Scientist: One arginine on this target seems to draw three of the binder's acids at once. The target is an RNA polymerase sigma-70 factor from Pedobacter, and the binder is a 64-residue minibinder. Which arginine is it, and what surrounds it?
Target sequence: MIVEHNNDASLLLEMKFGNQQAFETLYNKYKGLLYVHAYRKLKDREQVKDIIHEIFLSLWEKKTTLDIKGELSSYLFKAVRYKIIDTIDRSSTAEQYISHFQSFIENYPSQTDHLVREKILTSIIDKEIANLPTRMREVFELSRKENLTHAEIAERLNISEQSVRSHVKNALRILRVRLSTYLPLLLFLFNK
Starting binder, the first reference: SKLYIQIYIYLLPHLKYIAKEIEEVKEEGGDDYSEEVLKALYKQYEIVKSLIKVFYKLIKESLQ

Predicted structure:
């Protein structure tokens, strides 16, 4: 069994025509090198294995249409780098949602209490209002809490009434999409 | 696994709803505030997209 370092292009061509052995040869040639590279960044064996398998599965699926310019090694290391970044971004985003879900469960008594449910809802709403863009948040809070007209808000903040209307409209738009992301969790907690 | 399926089924149309809101902001035209609104909506779009992938994976694993 011979592995040729300078035969990547030849192996890619054979793989393009469906040669599974050529694919396995490329996989075995690169899997260890890619593993070490990815492990240095992620420190998680299972995530690294998944990334490597995804990259090679994608290579096989795209074999007929993929046009690799330059060396295959450069393509593979670049693909690993992008997949690491994507994995980190996805994990952080999903971790935030799951952490909020776990926080609801940990703060939720075994019996549903009306007062506890109100506090949880208020906390979520207040947090999302605090995360609005600064001017939009200011306008929204004046409109909601101080019962000011749009004209009064416009005067206080030195902006046009049209800008006040736009800020209120867009604050509600943002809050609606953010709070709706929590909706399945809320339905689950309150419909036990 | 019933919970994972229920969340997955909800998130699919929710992603489409966010995409519709993004398009509406683009159609309303650019001003000082449109960029901040779009940033917030795109961020939420990516969060929901990532959640869909996570719950799809969780459902798939629960069926094995």
């Amino acid at each position: 069994m011979i592995v040729e370092h300078n035969n990547d292009a030849s192996l890619l061509l054979e793989m393009k025509f469906g040669n599974q052995q050529a694919f396995e040869t490329l996989y075995n040639k690169y899997k260890g090198l890619l593993y070490v590279h990815a492990y240095r960044k992620l420190k998680d064996r299972e995530q690294v294995k998944d990334i490597i398998h995804e990259i090679f599965l994608s290579l096989w699926e795209k074999k007929t249409t993929l046009d690799i310019k330059g060396e295959l090694s450069s393509y593979l290391f670049k693909a690993v780098r992008y997949k690491i970044i994507d994995t980190i971004d996805r994990s952080s985003t999903a971790e935030q949602y799951i952490s909020h879900f776990q926080s609801f469960i940990e703060n939720y008594p075994s019996q549903t209490d009306h007062l506890v449910r109100e506090k949880i809802l208020t906390s979520i709403i207040d947090k999302e209002i605090a995360n609005l863009p600064t001017r939009m948040r200011e306008v929204f809070e004046l409109s909601r809490k101080e019962n000011l007209t749009h004209a009064e808000i416009a005067e206080r903040l030195n902006i046009s009434e049209q800008s006040v209307r736009s800020h209120v409209k867009n604050a509600l738009r943002i809050l609606r999409v953010r709070l709706s992301t929590y909706l399945p969790l809320l339905l689950f907690l309150f419909n036990k | 696994s019933k919970l994972y399926i229920q969340i997955y089924i909800y998130l699919l149309p929710h992603l489409k709803y966010i995409a519709k809101e993004i398009e509406e902001v683009k159609e309303e035209g650019g001003d000082d505030y449109s960029e901040e609104v779009l940033k917030a909506l795109y961020k939420q779009y990516e969060i929901v997209k990532s959640l869909i992938k996570v719950f799809y994976k969780l459902i798939k694993e629960s069926l094995q």

Colleague: It is R173, on a target helix. The binder's E21, E24 and E28, all on its first helix, form salt bridges with it, and E28 also reaches the target's K169. Further along that helix, L3 and I7 rest on the target's F188 and P184, while Y10 hydrogen-bonds to the backbone of S180. The binder's second helix lays V37, A40 and L41 along N170, I174 and V177, and Q44 hydrogen-bonds to T181. All of these contacts, and every binding effect we discuss, are computed predictions, not measurements; whether any of these designs really binds is unknown.

Scientist: Start at the greasy end of helix 1. What does I7R do?

Colleague: It is predicted to impair binding. In the reference, I7 packs against the target's P184. R7 makes only slight contact with P184, L185 and F188, and the pose shifts. A likely reason is that a charged side chain gains little from a mostly nonpolar patch. The reference keeps I7.

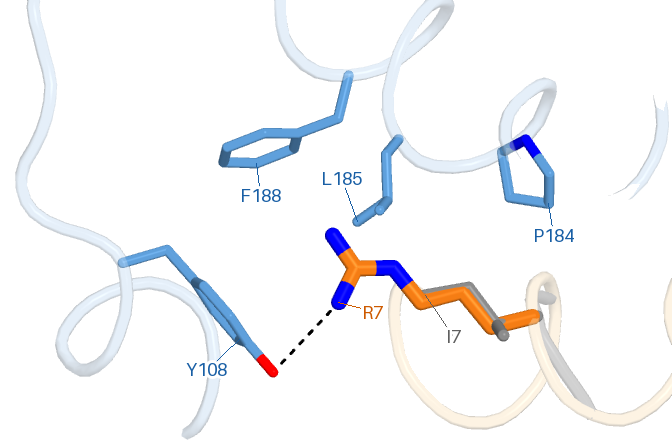
The I7R mutation, with the old side chain in gray, the new one in orange and the target's Y108, P184, L185 and F188 in blue. These views use one predicted model apiece and draw its polar contacts as dashes; some don't hold up in repeat predictions, and the text doesn't count them.

Scientist: Next is a double mutant, D32E with S50G. D32 is in the loop between the helices, and S50 is on helix 2.

Colleague: Predicted affinity is higher, so this double mutant becomes the reference. The contacts don't explain why. Residue 32 has no steady target contact before or after, and position 50 trades a slight touch on the target's R90 for one on I98. The binder's K49 also ends up near R90, where like charges should repel if anything. Since the two mutations came together, neither can be credited alone.

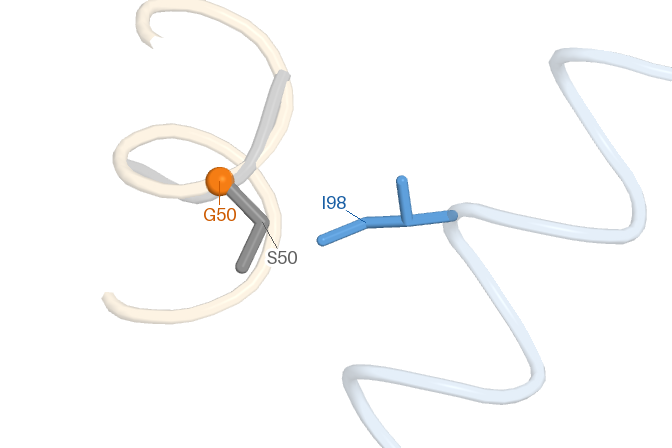
The S50G mutation, shown with the target's I98.

Scientist: From that reference, what about K53D, also on helix 2?

Colleague: This mutant is predicted to bind more weakly. Neither K53 nor D53 has a steady target contact, so the cause isn't local. The pose shifts: Y10 gains packing on F188, and E21 moves its packing from R173 to V177. Losing contact with R173 may contribute, but that is only an inference. K53 stays.

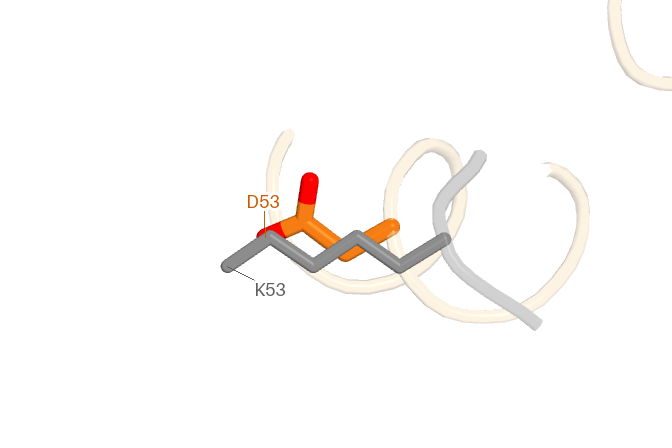
The K53D mutation, with no target residue close enough to be drawn.

Scientist: Now three mutations on helix 1 together: Q6H, I18M and E28Q.

Colleague: The predicted effect is strongly negative. The model no longer settles on a clear binding arrangement, so the new contacts can't be read. In the reference, Q6 has no steady contact, I18 packs on V177, and E28 bridges K169 and R173. Glutamine has no charge to offer those two bases, which may matter, but the trial can't separate the three mutations. The reference is unchanged.

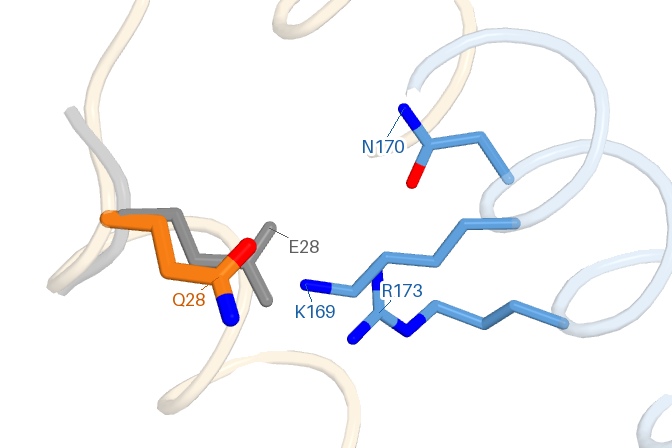
The E28Q mutation, shown with the target's K169, N170 and R173.

Scientist: Consider Y33D, at the start of helix 2, where Y33 packs on the target's H167.

Colleague: It is predicted to improve binding, and D33 joins the reference. The new aspartate hydrogen-bonds to H167 and N170 and also packs on M136 and N170. Its loop neighbors join in, D31 bonding to N170 and E32 to H167. The shifted pose does cost some packing, E21 on R173 and F55 on F101. A small, polar acid probably suits this polar corner better than a bulky aromatic ring.

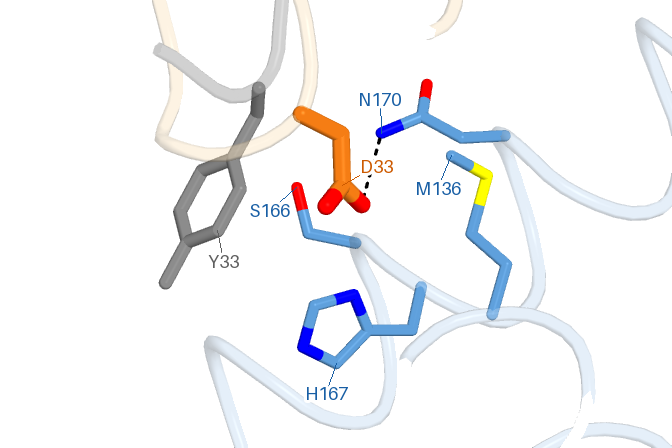
The Y33D mutation, shown with the target's M136, S166, H167 and N170.

Scientist: Farther along helix 2, E46 has no steady target contact. What does E46R do?

Colleague: Predicted affinity is about the same. R46 does find partners, forming salt bridges with the target's D86 and D89, as opposite charges should. Yet the pose shifts as well, and the new bridges bring no net predicted gain. The reference keeps E46.

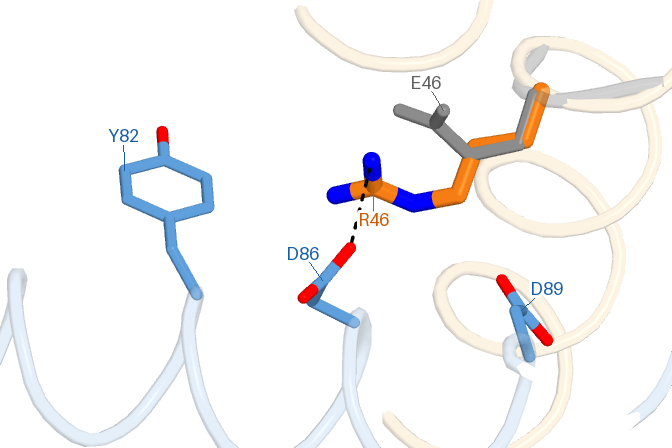
The E46R mutation, shown with the target's Y82, D86 and D89.

Scientist: And K49E, one turn along?

Colleague: The predicted effect is neutral. Neither side chain holds a steady target contact. The pose moves enough for L51 and F55 to pack on the target's F101, but that extra packing doesn't register as tighter predicted binding. K49 remains.

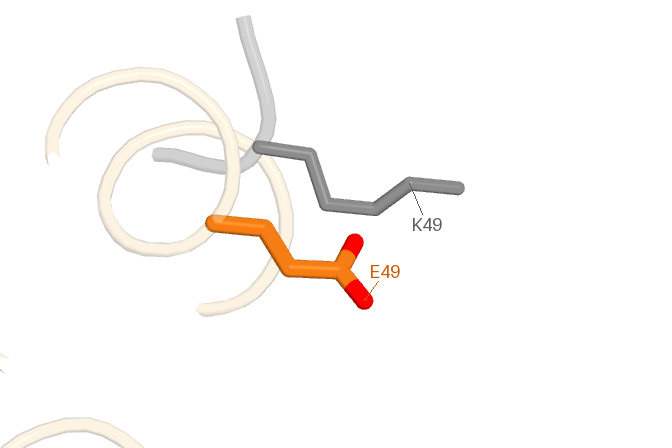
The K49E mutation, with no target residue close enough to be drawn.

Scientist: Suppose E46R, K49E and K53D are combined.

Colleague: This triple mutant is predicted to bind about as well as the reference, which stays put. R46 pairs with D86, and D53 now forms a salt bridge with the target's R90. Against that, E49 sits near D86, acid beside acid, and Y10 loses its packing on S180. Gains and losses may roughly cancel.

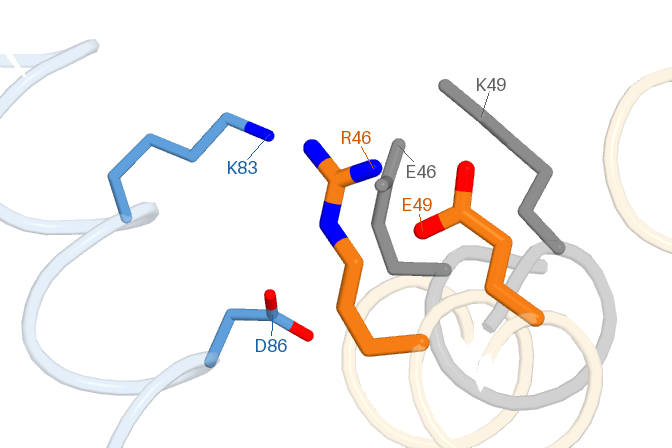
The E46R and K49E mutations, shown with the target's K83 and D86.

Scientist: And the pair E46R with K49E, leaving K53 alone?

Colleague: Again, no real change is predicted. R46 bridges D86 and packs on R90 and A94, but it also brings its positive charge close to R90's. E49 touches nothing steadily, and Y10 again loses packing on S180. The attraction to D86 may be offset by these costs. Neither mutation is carried forward.

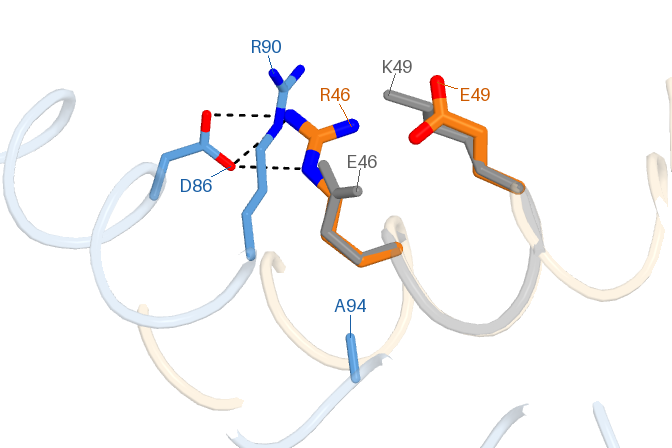
The E46R and K49E mutations, shown with the target's D86, R90 and A94.

Scientist: Back to the acids: E21R, E28L and D33N in one mutant.

Colleague: It is predicted to diminish binding greatly, and no clear pose survives. In the reference, E21 bridges R173 and R176, E28 bridges K169 and R173, and D33 bonds to H167 and N170. The mutant puts a positive charge among the target's basic residues and removes two negative ones, a plausible cause of the drop. How much each mutation contributes is unknown. The reference holds.

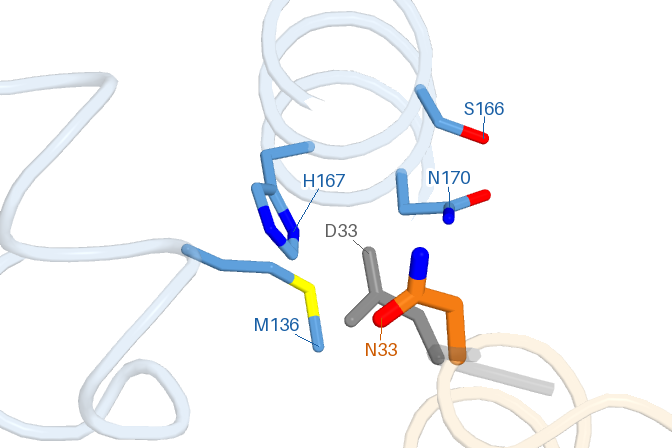
The D33N mutation, shown with the target's M136, S166, H167 and N170.

Scientist: What about E28R, V37A and Q44E together?

Colleague: Predicted affinity is much lower, again without a pose that can be trusted. E28R reverses the charge facing K169 and R173. V37A trims a side chain that packs on M136, N170 and I174. Q44E alters a residue that packs on V177 and R178 and hydrogen-bonds to T181. The charge reversal looks the harshest on paper, but nothing here isolates it. All three original residues stay.

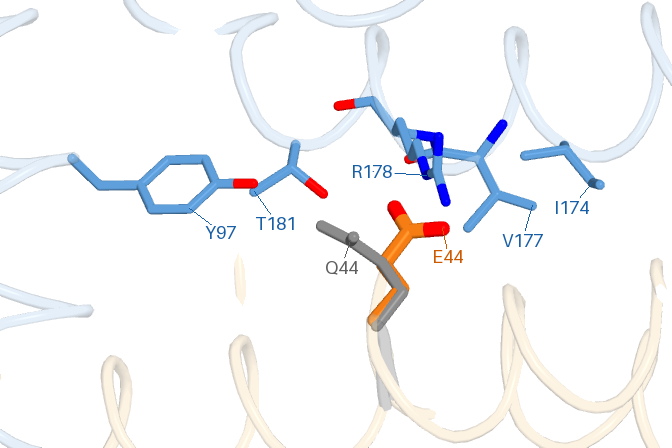
The Q44E mutation, shown with the target's Y97, I174, V177, R178 and T181.

Scientist: Then E32D, E36R and L51D.

Colleague: This one is predicted to bind far more weakly, and the model finds no dependable arrangement. In the reference, E32 hydrogen-bonds to H167, E36 packs on P133, and L51 packs on the target's Y97. Placing a charge where leucine meets an aromatic ring is a likely part of the problem, though the other two mutations can't be excluded. Nothing is adopted.

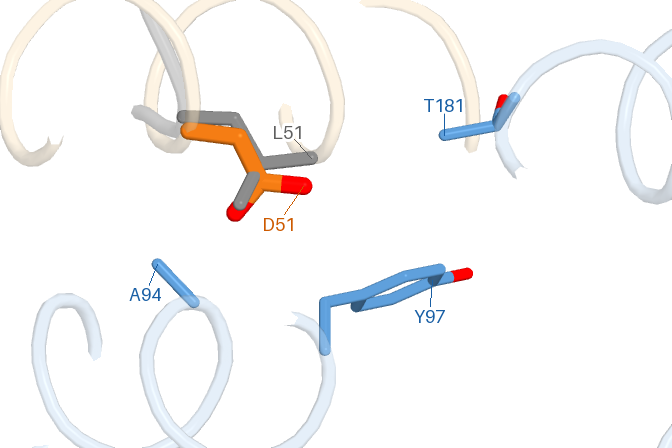
The L51D mutation, shown with the target's A94, Y97 and T181.

Scientist: A different set: E28D, L41K and L51V.

Colleague: A large loss of binding is predicted, with the pose unresolved once more. E28D keeps the charge facing K169 and R173 but shortens its reach. L41K puts a charge where leucine packs on V177, and L51V shrinks the contact with Y97. The lysine is the sharpest chemical change, yet the blame can't be assigned. The reference stands.

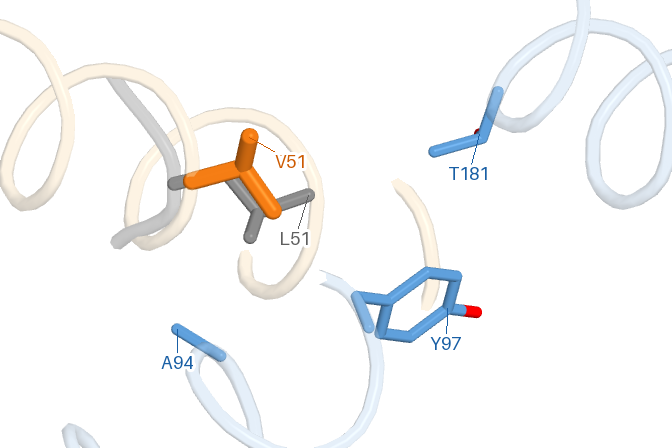
The L51V mutation, shown with the target's A94, Y97 and T181.

Scientist: Now Y10L on helix 1 with Q44W on helix 2.

Colleague: The predicted effect is negative, and large, even though a shifted pose can be read this time. L10 still packs on P184 but gives up the hydrogen bond to the backbone of S180. W44 packs on V177, R178, T181 and Y182 but loses Q44's hydrogen bond to T181. Other residues gain contacts, including L11 on P184. Losing two polar contacts may outweigh the added packing. Y10 and Q44 stay in the reference.

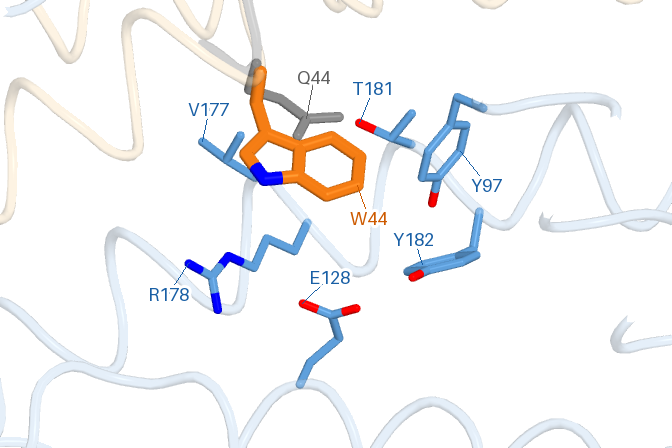
The Q44W mutation, shown with the target's Y97, E128, V177, R178, T181 and Y182.

Scientist: And L12K, E46R and E61K together?

Colleague: This triple mutant is predicted to bind more tightly, and it replaces the reference. R46 bridges D86 and packs on R90, despite the like charge there. K12 and K61 have no steady target contact. In the shifted pose, I7 and L11 pack on L185, and Y10 packs on F188. E46R alone was neutral, so the gain seems to need L12K, E61K or the combination; the contacts don't say which.

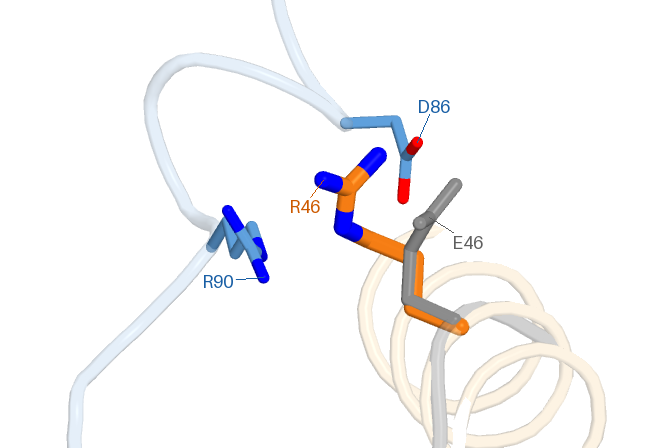
The E46R mutation, shown with the target's D86 and R90.

Scientist: So where does that leave the design?

Colleague: That last mutant is the overall best, predicted to bind far more tightly than the starting design. It carries D32E, S50G, Y33D, L12K, E46R and E61K.
Final binder: SKLYIQIYIYLKPHLKYIAKEIEEVKEEGGDEDSEEVLKALYKQYRIVKGLIKVFYKLIKKSLQ

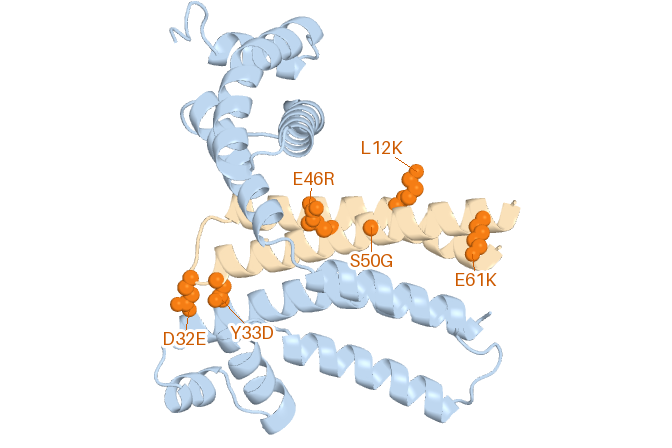
The whole final complex, with the target in pale blue, the binder in pale orange and the side chains that differ from the start as orange spheres.

Scientist: What does this target want from a binder, then?

Colleague: The predictions favor four things. First, nonpolar side chains at L3, I7 and L11, facing P184, L185, F188 and L189; arginine at position 7 is best avoided. Second, acids at E21, E24 and E28 for the basic cluster of K169, R173 and R176. Every mutant that changed E28 fared far worse, though always alongside other mutations, so that lesson is strong but not isolated. Third, small or flexible acids at D31, E32 and D33, to hydrogen-bond with S166, H167 and N170; aspartate at 33 is the clearest single gain. Fourth, a nonpolar stripe on helix 2, where V37, A40 and L41 meet I174 and V177, and L51 and F55 meet I98, F101 and I105. Charges at 41 or 51 look risky, though they were only tried in combinations.

Between these regions, keep Y10 and Q44 for their hydrogen bonds to S180 and T181, since replacing both together is predicted to cost a lot. Arginine at 46 can pair with D86, but don't expect it to help by itself. And a residue that touches nothing can still matter: K53D alone is predicted to hurt.